# Designing a minibinder against bacterial FabZ

The target is FabZ, the 3-hydroxyacyl-[acyl-carrier-protein] dehydratase of bacterial fatty acid synthesis. The site poses a mixed chemical problem: its strands expose hydrophobic side chains beside backbone groups that need hydrogen bonds, while its loops combine aromatic rings and prolines with positive charges. A binder has to cover the nonpolar surface without leaving buried polar groups unpaired.

Target sequence: MDAARLLELLPHRWPFVLIDRVDELVPGERALGRKCVTATEPWFAGHFPSRPVFPGVLMTEAFAQLACVVAMAANPDARGRDVYLLGVDKMRFRKPVVPGDVVILTVEVLAVKRGIWKFRAAATVDSQRVAEGELLATVADR

Starting binder, 87 residues: GFTMEMDLYDIDEMEDFRPLTERQRRFLRRLKRQYQRQAQRLARRVRRAIRRGDFRRAHRLFRQRLLLFLRFEIRLWRYYGIFIRLN

Folding the sequences together gives this model.
């Protein structure tokens, strides 16, 4: 499966649930969640048949879904609306994530300005940083 | 304002898995520069859409930026895996 086809399956498809559990939630401020990566996930057929690696774009989507939970918990009137991911900054993927890993994800609101949310995001496996960065998002008009 | 910087895997930090030859390093540096040039062009378009308040367009353009990142990630792992098998 090429890169364009993978992205066509995933980024249009909210809510593809990439968060298995939210362990801590402070509405409008922060959340801690987890993603249990398993060998049967469909993207591993194409990424990569002989060496499964959880794609960085899906890690970014997992951060976005956790960020959406934080924002929607703070604003119930926006429930049912899409969250548009507008950008990332300083996003780094430090180590590969593989089947068998339990990814602990955190997001924290840094700022909300004119309807645009900025989050700090981080992910660890076995207490070691595997990804980190900042997200820029907004709640879409219907 | 917000920046749109996104760093892919640091090839030098990946040497924990397999040291790269100098030829492999030169190729991957060239590939990274090509990606960075294209990524900067898309980032400018995303920032312009945000300034205009066109968040639907900004979101679509940012998805194209993620596709570009994924293409680079796939090429990185393809070449990294190839060198592992040959050694």
């Amino acid at each position: 499966m090429d890169a364009a086809r993978l992205l066509e399956l995933l980024p249009h498809r909210w809510p593809f649930v990439l968060i298995d559990r939210v362990d801590e939630l402070v509405p409008g401020e922060r959340a801690l969640g987890r993603k249990c990566v398993t060998a049967t996930e469909p993207w591993f057929a194409g990424h990569f048949p002989s060496r499964p690696v959880f794609p960085g774009v899906l890690m970014t989507e997992a951060f976005a879904q956790l960020a959406c939970v934080v924002a929607m918990a703070a604003n119930p009137d926006a429930r049912g609306r899409d969250v548009y991911l507008l950008g990332v900054d300083k996003m780094r993927f430090r180590k590969p994530v593989v089947p068998g890993d339990v990814v602990i994800l955190t997001v924290e609101v840094l700022a909300v300005k004119r309807g645009i949310w900025k989050f700090r995001a981080a992910a660890t496996v076995d207490s070691q940083r595997v990804a980190e960065g900042e997200l820029l998002a907004t709640v879409a008009d219907r | 304002g917000f920046t749109m910087e996104m760093d892919l895997y640091d090839i030098d930090e990946m040497e924990d898995f397999r040291p790269l030859t100098e030829r492999q390093r030169r190729f991957l540096r060239r590939l990274k520069r090509q990606y960075q040039r294209q990524a900067q062009r898309l980032a400018r378009r995303v920032r312009r859409a945000i300034r205009r308040g066109d968040f639907r367009r900004a979101h679509r353009l940012f998805r194209q930026r993620l596709l570009l990142f994924l293409r680079f990630e796939i090429r990185l792992w393809r070449y990294y895996g190839i060198f592992i098998r040959l050694n």

The binder meets the site mainly through its N-terminal loop and second helix. All structures and outcomes here come from computation, not experiment. Each step makes substitutions in the reference, the best design so far, and is compared with it.

## The strand surface and the region around Gly56

Step 1 is F2L+Y9V+I84R. In the binder's loop, Phe2 rests on target Lys118 and Leu136, and Tyr9 on Phe93; Ile84, in the second helix, grazes target Arg51. The variant scores below the reference and is dropped. It cannot be placed reliably on the target, so loss of aromatic surface from the loop is only a plausible cause.

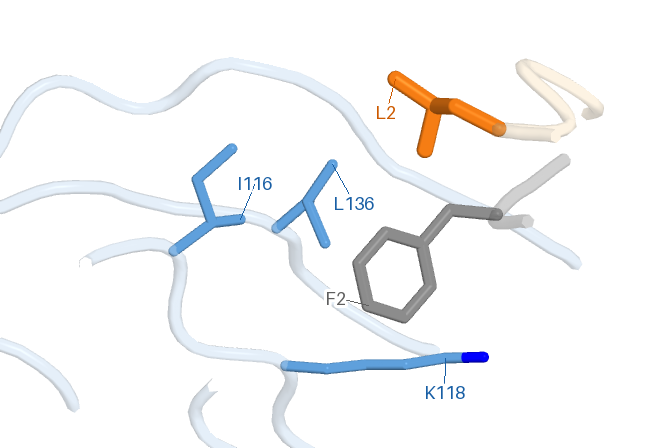
F2L near target Ile116, Lys118 and Leu136, with the old side chain gray, the new one orange and target residues blue. Here and below, any dashes link polar atoms that lie close in one sampled model; the text goes by what most predictions agree on, which may be fewer bonds.

Step 2, L67A+L70V+E73G, alters the second helix. Leu67 has no steady partner, Leu70 touches target Val57, and Glu73 lies against target His47 and Pro55 while hydrogen bonding to the Gly56 backbone. Predicted binding is far worse, and the binding mode is uncertain. Glycine cannot supply that side-chain bond and tends to destabilize helices, though the other truncations may contribute.

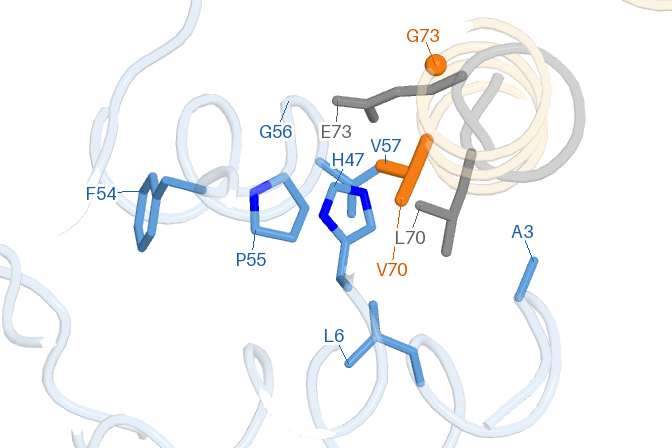
E73G and L70V, overlaid on the earlier pose, with target Ala3, Leu6, His47 and Phe54 to Val57.

Step 3 makes D10W+F17I+H59M. Binder Asp10 forms a salt bridge with target Arg92, Phe17 covers Pro96, and His59 contacts Tyr84 and Leu85, hydrogen bonding to the latter's backbone. This design scores below the reference. No dependable pose emerges, but tryptophan cannot keep the salt bridge and methionine is a poor hydrogen-bond partner, either of which could matter.

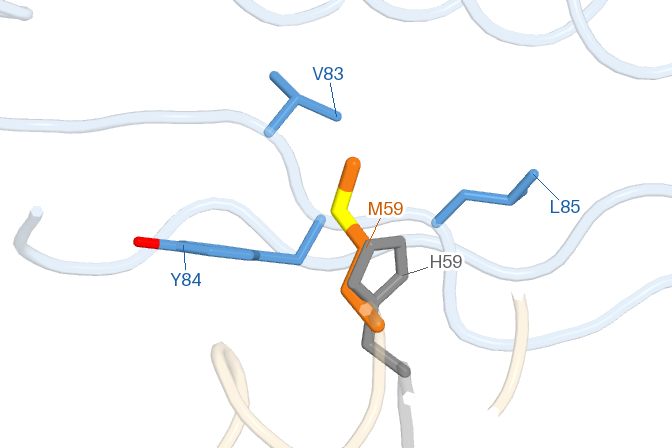
H59M beside target Val83, Tyr84 and Leu85.

## The contact face of the second helix

Step 4 is W77F alone, at a binder tryptophan spanning target Phe48, Arg51, Val53 and Pro96. It scores about level with the reference, which keeps Trp77. Phenylalanine reaches only Phe48, and binder Tyr9 leaves target Phe93, suggesting that the indole's wider reach adds little here.

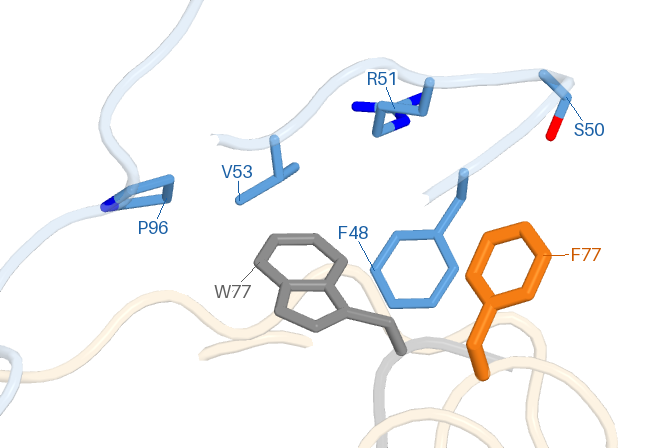
W77F among target Phe48, Ser50, Arg51, Val53 and Pro96.

Step 5 combines F55I+L67W+Y80G. Binder Phe55 sits on target Leu86, Ile116 and Thr138, Leu67 lacks a steady contact, and Tyr80 brushes target Arg51. Predicted binding is essentially unchanged, and nothing is carried forward. Ile55 keeps Leu86 and Thr138 and trades Ile116 for Tyr84, while Trp67 and Gly80 find no lasting partner. This patch appears to accept a branched aliphatic side chain.

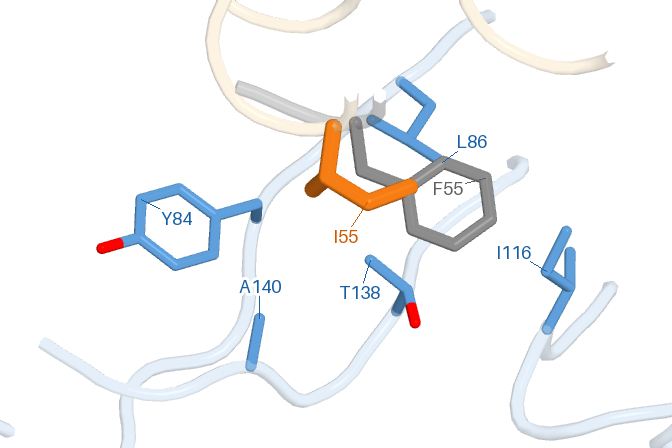
F55I with target Tyr84, Leu86, Ile116, Thr138 and Ala140.

Step 6, Y9K+F55M+L70I, changes that same phenylalanine, along with the binder residues on target Phe93 (Tyr9) and Val57 (Leu70). The variant is predicted to bind worse. Its placement is unresolved; one possibility is that lysine is a poor replacement for a ring beside the target's basic Arg92 and Arg94.

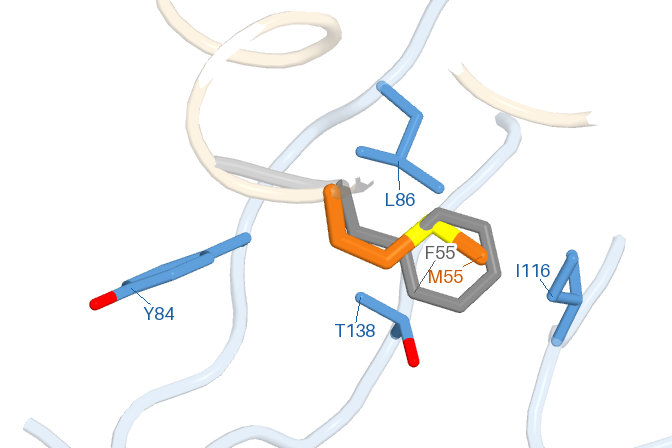
F55M with target Tyr84, Leu86, Ile116 and Thr138.

Step 7 is F62K+L67V+E73M. Binder Phe62 lies along the target strand from Leu85 to Val88, Leu67 remains unengaged, and Glu73 bonds to the target's Gly56 backbone. The result scores far below the reference and has no trustworthy pose. Placing a charge on a nonpolar strand and removing the glutamate's hydrogen bond are both likely costs, which this step cannot separate.

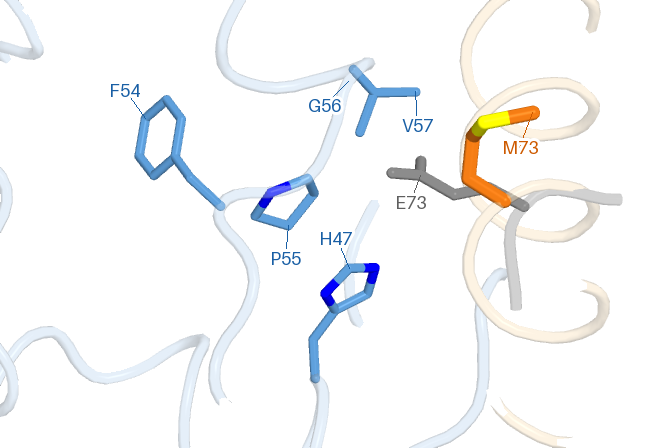
E73M, overlaid on the earlier pose, with target His47 and Phe54 to Val57.

## The N-terminal loop and the interface rim

Step 8 introduces M14Y+I74R+R78Y. Neither Met14 in the binder's loop nor Arg78 in its helix holds a steady contact, and Ile74 only skims target His47 and Phe48. The variant scores above the reference and replaces it. Tyr14 now lies across target Phe93 to Pro96, Arg74 hydrogen bonds to the target's Gly46 backbone, and Tyr78 stays unengaged. Binder Phe2 also gains Gly87 and Val88, and Asp16 pairs with target Arg51. Engaging previously idle positions probably helps, though no substitution is isolated.

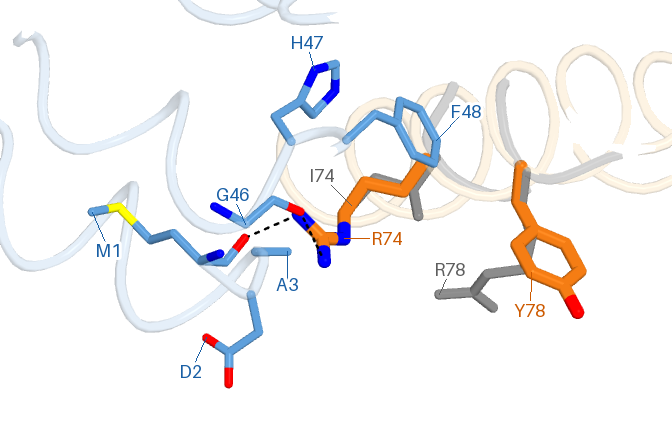
I74R and R78Y with target Met1 to Ala3 and Gly46 to Phe48.

Step 9 is F2R+L67Q+R74H. Binder Phe2 now nestles among target Gly87 to Asp89, Lys118 and Glu134 to Leu136; Leu67 touches target Leu7, and Arg74 bonds to Gly46. The design is predicted to bind far worse. Arg2 merely grazes Asp89, Gln67 loses Leu7, and His74 lacks the backbone bond. Binder Thr3 and Glu5 also lose hydrogen bonds, as though the loop loosens without its ring.

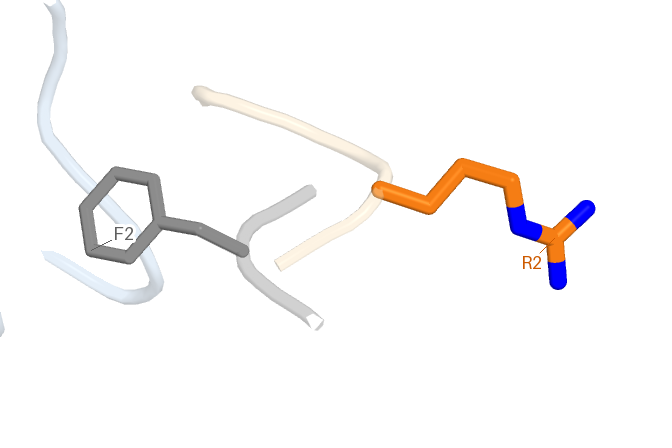
F2R, with the old binder overlaid on the new pose and no target residue near enough to draw.

In step 10, M6Y+D7M+L67F, the binder's Met6 starts on target Val88 and Met91, Asp7 pairs backbone to backbone with Met91, and Leu67 touches Leu7. This combination scores far below the reference. Tyr6 and Met7 hardly reach Met91, Phe67 has no steady partner, and binder Glu5 loses its backbone bond to target Lys90. Disrupted pairing along the loop is a likely explanation.

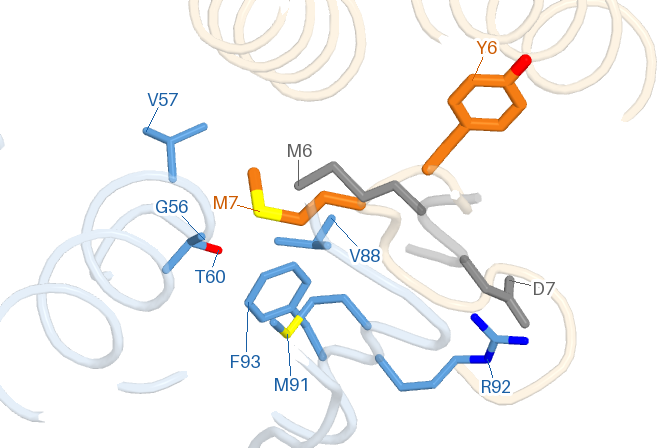
M6Y and D7M with target Gly56, Val57, Thr60, Val88 and Met91 to Phe93.

Step 11 makes E15Y+A58R+L67F. Binder Glu15 shares a backbone hydrogen bond with target Arg94 and a salt bridge with Lys95; Ala58 brushes target Leu86, and Leu67 meets Leu7. Predicted binding is far worse, with no reliable placement. Losing the charge pair or crowding Leu86 with arginine could be responsible.

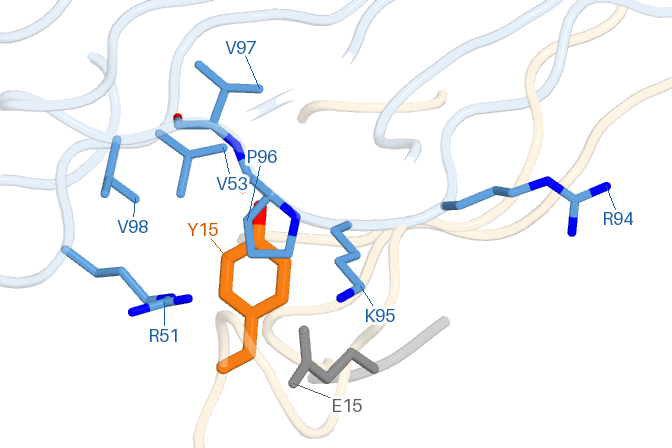
E15Y, overlaid on the earlier pose, with target Arg51, Val53 and Arg94 to Val98.

## Around target Val57

Step 12 is R56L+L67E+F69Y. Binder Arg56 leans on target Tyr84 and hydrogen bonds to it and to the Arg142 backbone; Leu67 touches Leu7, and Phe69 covers Gly56, Val57 and Phe93. The variant scores below the reference. Leu56 keeps only nonpolar contact with Tyr84, Glu67 has no partner, and Tyr69 scarcely reaches Val57, which binder Leu70 also leaves. Lost hydrogen bonds and poorer cover of Val57 may both count.

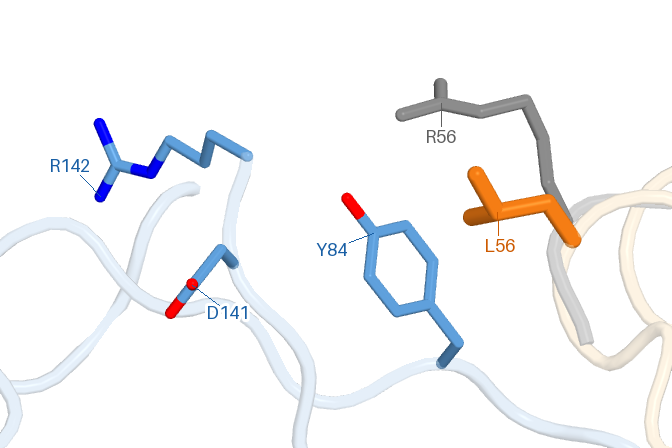
R56L with target Tyr84, Asp141 and Arg142.

Step 13 brings T3N+L70H+G81D. Binder Thr3 hydrogen bonds to target Asp89, Leu70 touches Ala3 and Val57, and Gly81 has no steady contact. The design is predicted to bind better and becomes the reference. Asn3 and binder Met4 bond to Asp89 through their backbones, His70 rests on target Pro55 and Val57, and Asp81 approaches Ser50 and Arg51. Better loop bonding or an acid near Arg51 might explain the gain, which comes despite binder Phe69 leaving Val57.

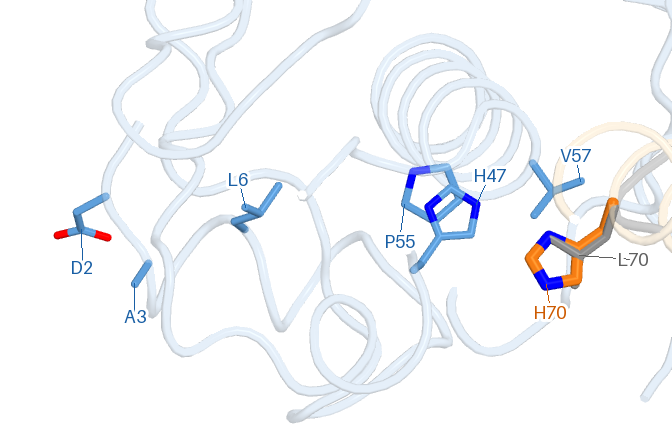
L70H with target Asp2, Ala3, Leu6, His47, Pro55 and Val57.

## Along target Gly87 to Arg94

Step 14, F2Y, adds a hydroxyl to the binder ring that contacts target Gly87 to Asp89, Lys118 and Leu136. It scores far below the reference. Tyr2 retains only Leu136, and binder Asn3 and Asp7 lose backbone bonds to target Asp89 and Phe93. The pocket seems to have no room or partner for the hydroxyl, and displacing the ring apparently unsettles the loop.

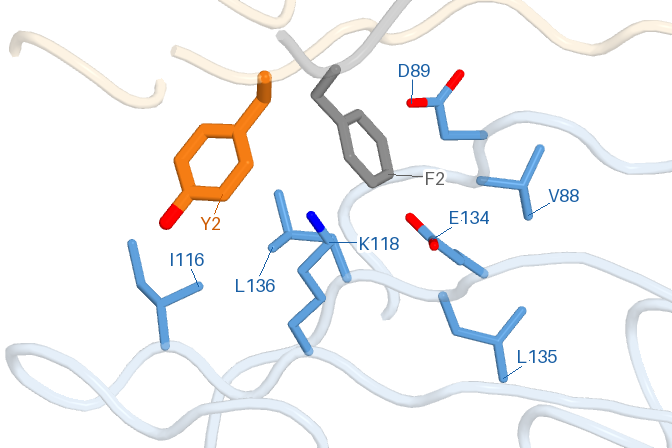
F2Y with target Val88, Asp89, Ile116, Lys118 and Glu134 to Leu136.

Step 15 is L8Q+R65Y+L86S. Binder Leu8 touches target Phe93, while the binder's Arg65 and Leu86 make no lasting contact. The variant scores above the reference, and all three substitutions are kept. Gln8 contacts Met91 and Phe93 and pairs with the Phe93 backbone, Tyr65 grazes target Val88, and Ser86 stays free. Binder Glu5 loses backbone bonds and Met6 leaves Val88, so the benefit may come from the loop shifting its hold toward Phe93.

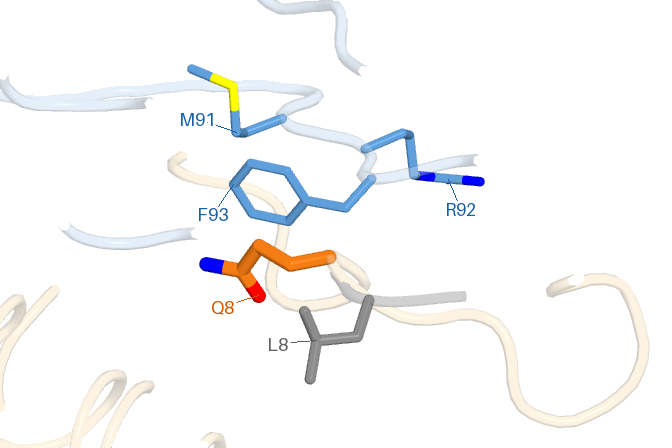
L8Q beside target Met91, Arg92 and Phe93.

Step 16, M6F, changes a binder methionine that by now has no steady target contact. Predicted binding improves, making this the reference. Phe6 has no steady contact either, and binder Arg56 loses a bond to the target's Asp141 backbone. The contacts do not explain the gain.

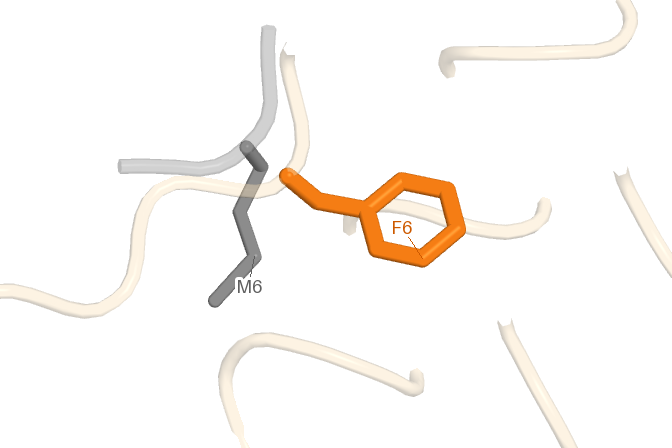
M6F, with no target residue close enough to be shown.

Step 17, Y65W, enlarges the binder ring that brushes target Val88. The two designs score about the same, so Tyr65 stays. Tryptophan settles against Val88, but that extra contact appears to be worth little.

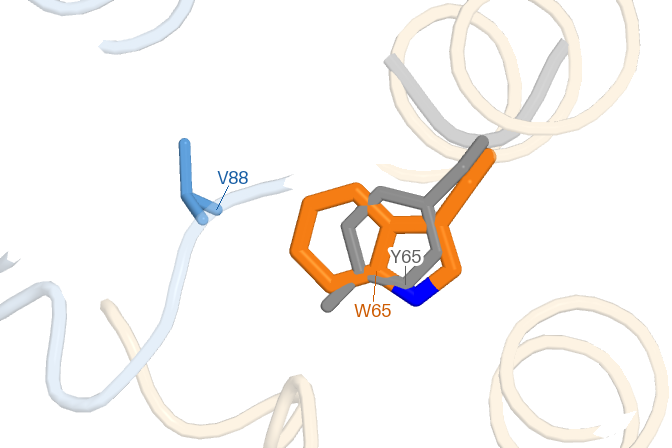
Y65W beside target Val88.

## Polar contacts on the flanks

Step 18 combines E13K+H59Q+Y65K. Binder Glu13 and Tyr65 lightly touch target Arg94 and Val88, respectively, while His59 contacts Tyr84 and Leu85 and bonds to the Leu85 backbone. The variant is predicted to bind far worse. Lys13 sits near the like-charged target Arg92, Gln59 keeps only Tyr84, and Lys65 is unengaged. Binder Glu15 also loses its backbone bond to Arg94. Repulsion and lost hydrogen bonds probably act together.

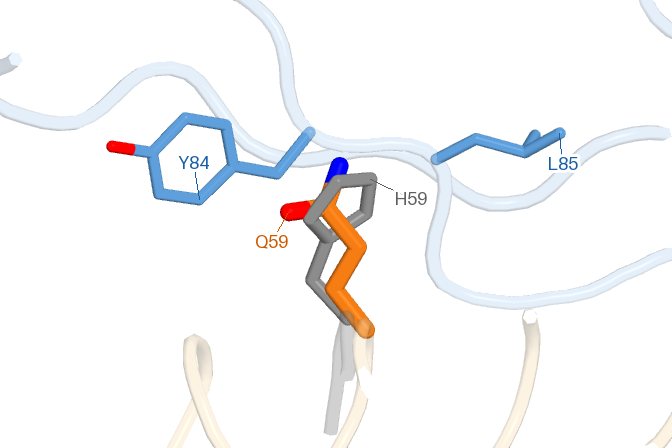
H59Q with target Tyr84 and Leu85.

Step 19, D81K, reverses the charge of a binder residue that hydrogen bonds to target Ser50. It scores far below the reference. Lys81 still bonds to Ser50, but binder Arg85 no longer does. A positive charge is plausibly unwelcome near target Arg51 and the binder's own Arg85.

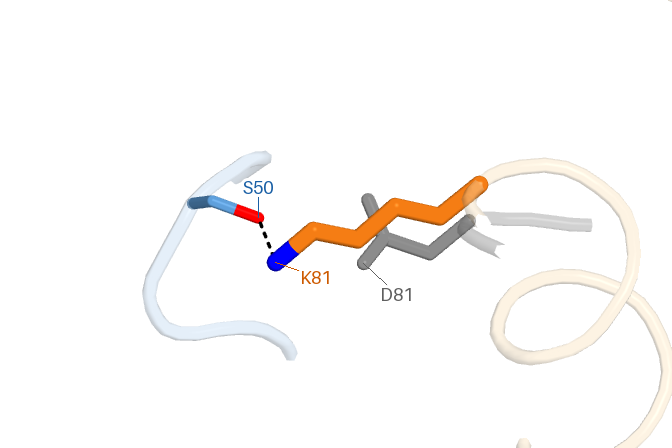
D81K beside target Ser50.

## The interface as a whole

The best design is the reference from step 16, which carries T3N+M6F+L8Q+M14Y+R65Y+L70H+I74R+R78Y+G81D+L86S. It is predicted to bind far better than the start, and its interface is modelled with confidence.

Final binder: GFNMEFDQYDIDEYEDFRPLTERQRRFLRRLKRQYQRQAQRLARRVRRAIRRGDFRRAHRLFRQYLLLFHRFERRLWYYYDIFIRSN

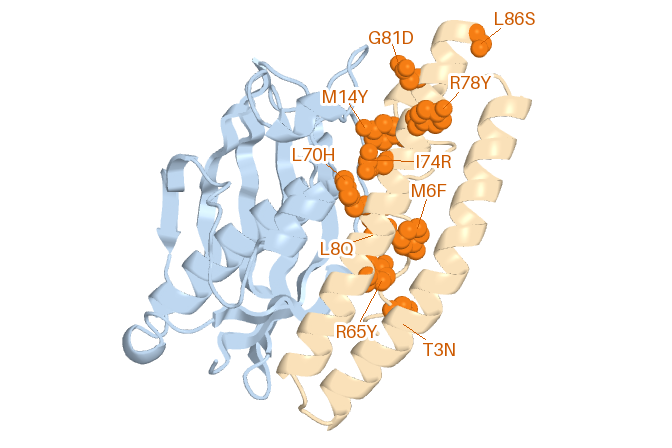
The final complex, with the target pale blue, the binder pale orange and side chains that differ from the start as orange spheres.

In the binder's loop, the predictions favor phenylalanine at position 2, seated between the target strands bearing Val88 and Leu136; even tyrosine is costly there. They also favor backbone hydrogen bonds to target Asp89 and Arg92 to Arg94, tyrosines at binder positions 9 and 14 over Phe93, and acids at 7, 15 and 16 facing target Arg92, Lys95 and Arg51. Phe6 is preferred for reasons the contacts leave open.

On the second helix, the favored pattern is hydrophobic side chains at 55, 62 and 69, covering target Leu86, Val88 and Val57, with His59 and Glu73 bonding to exposed target backbone. Much of that evidence comes from combined substitutions. Single substitutions show that position 77 accepts tryptophan or phenylalanine against target Phe48, and that position 81 strongly prefers aspartate to lysine.

The predictions argue against adding positive charge beside the target's basic loops, putting polar groups on rings that sit against nonpolar surface, and removing side chains that satisfy the target's backbone.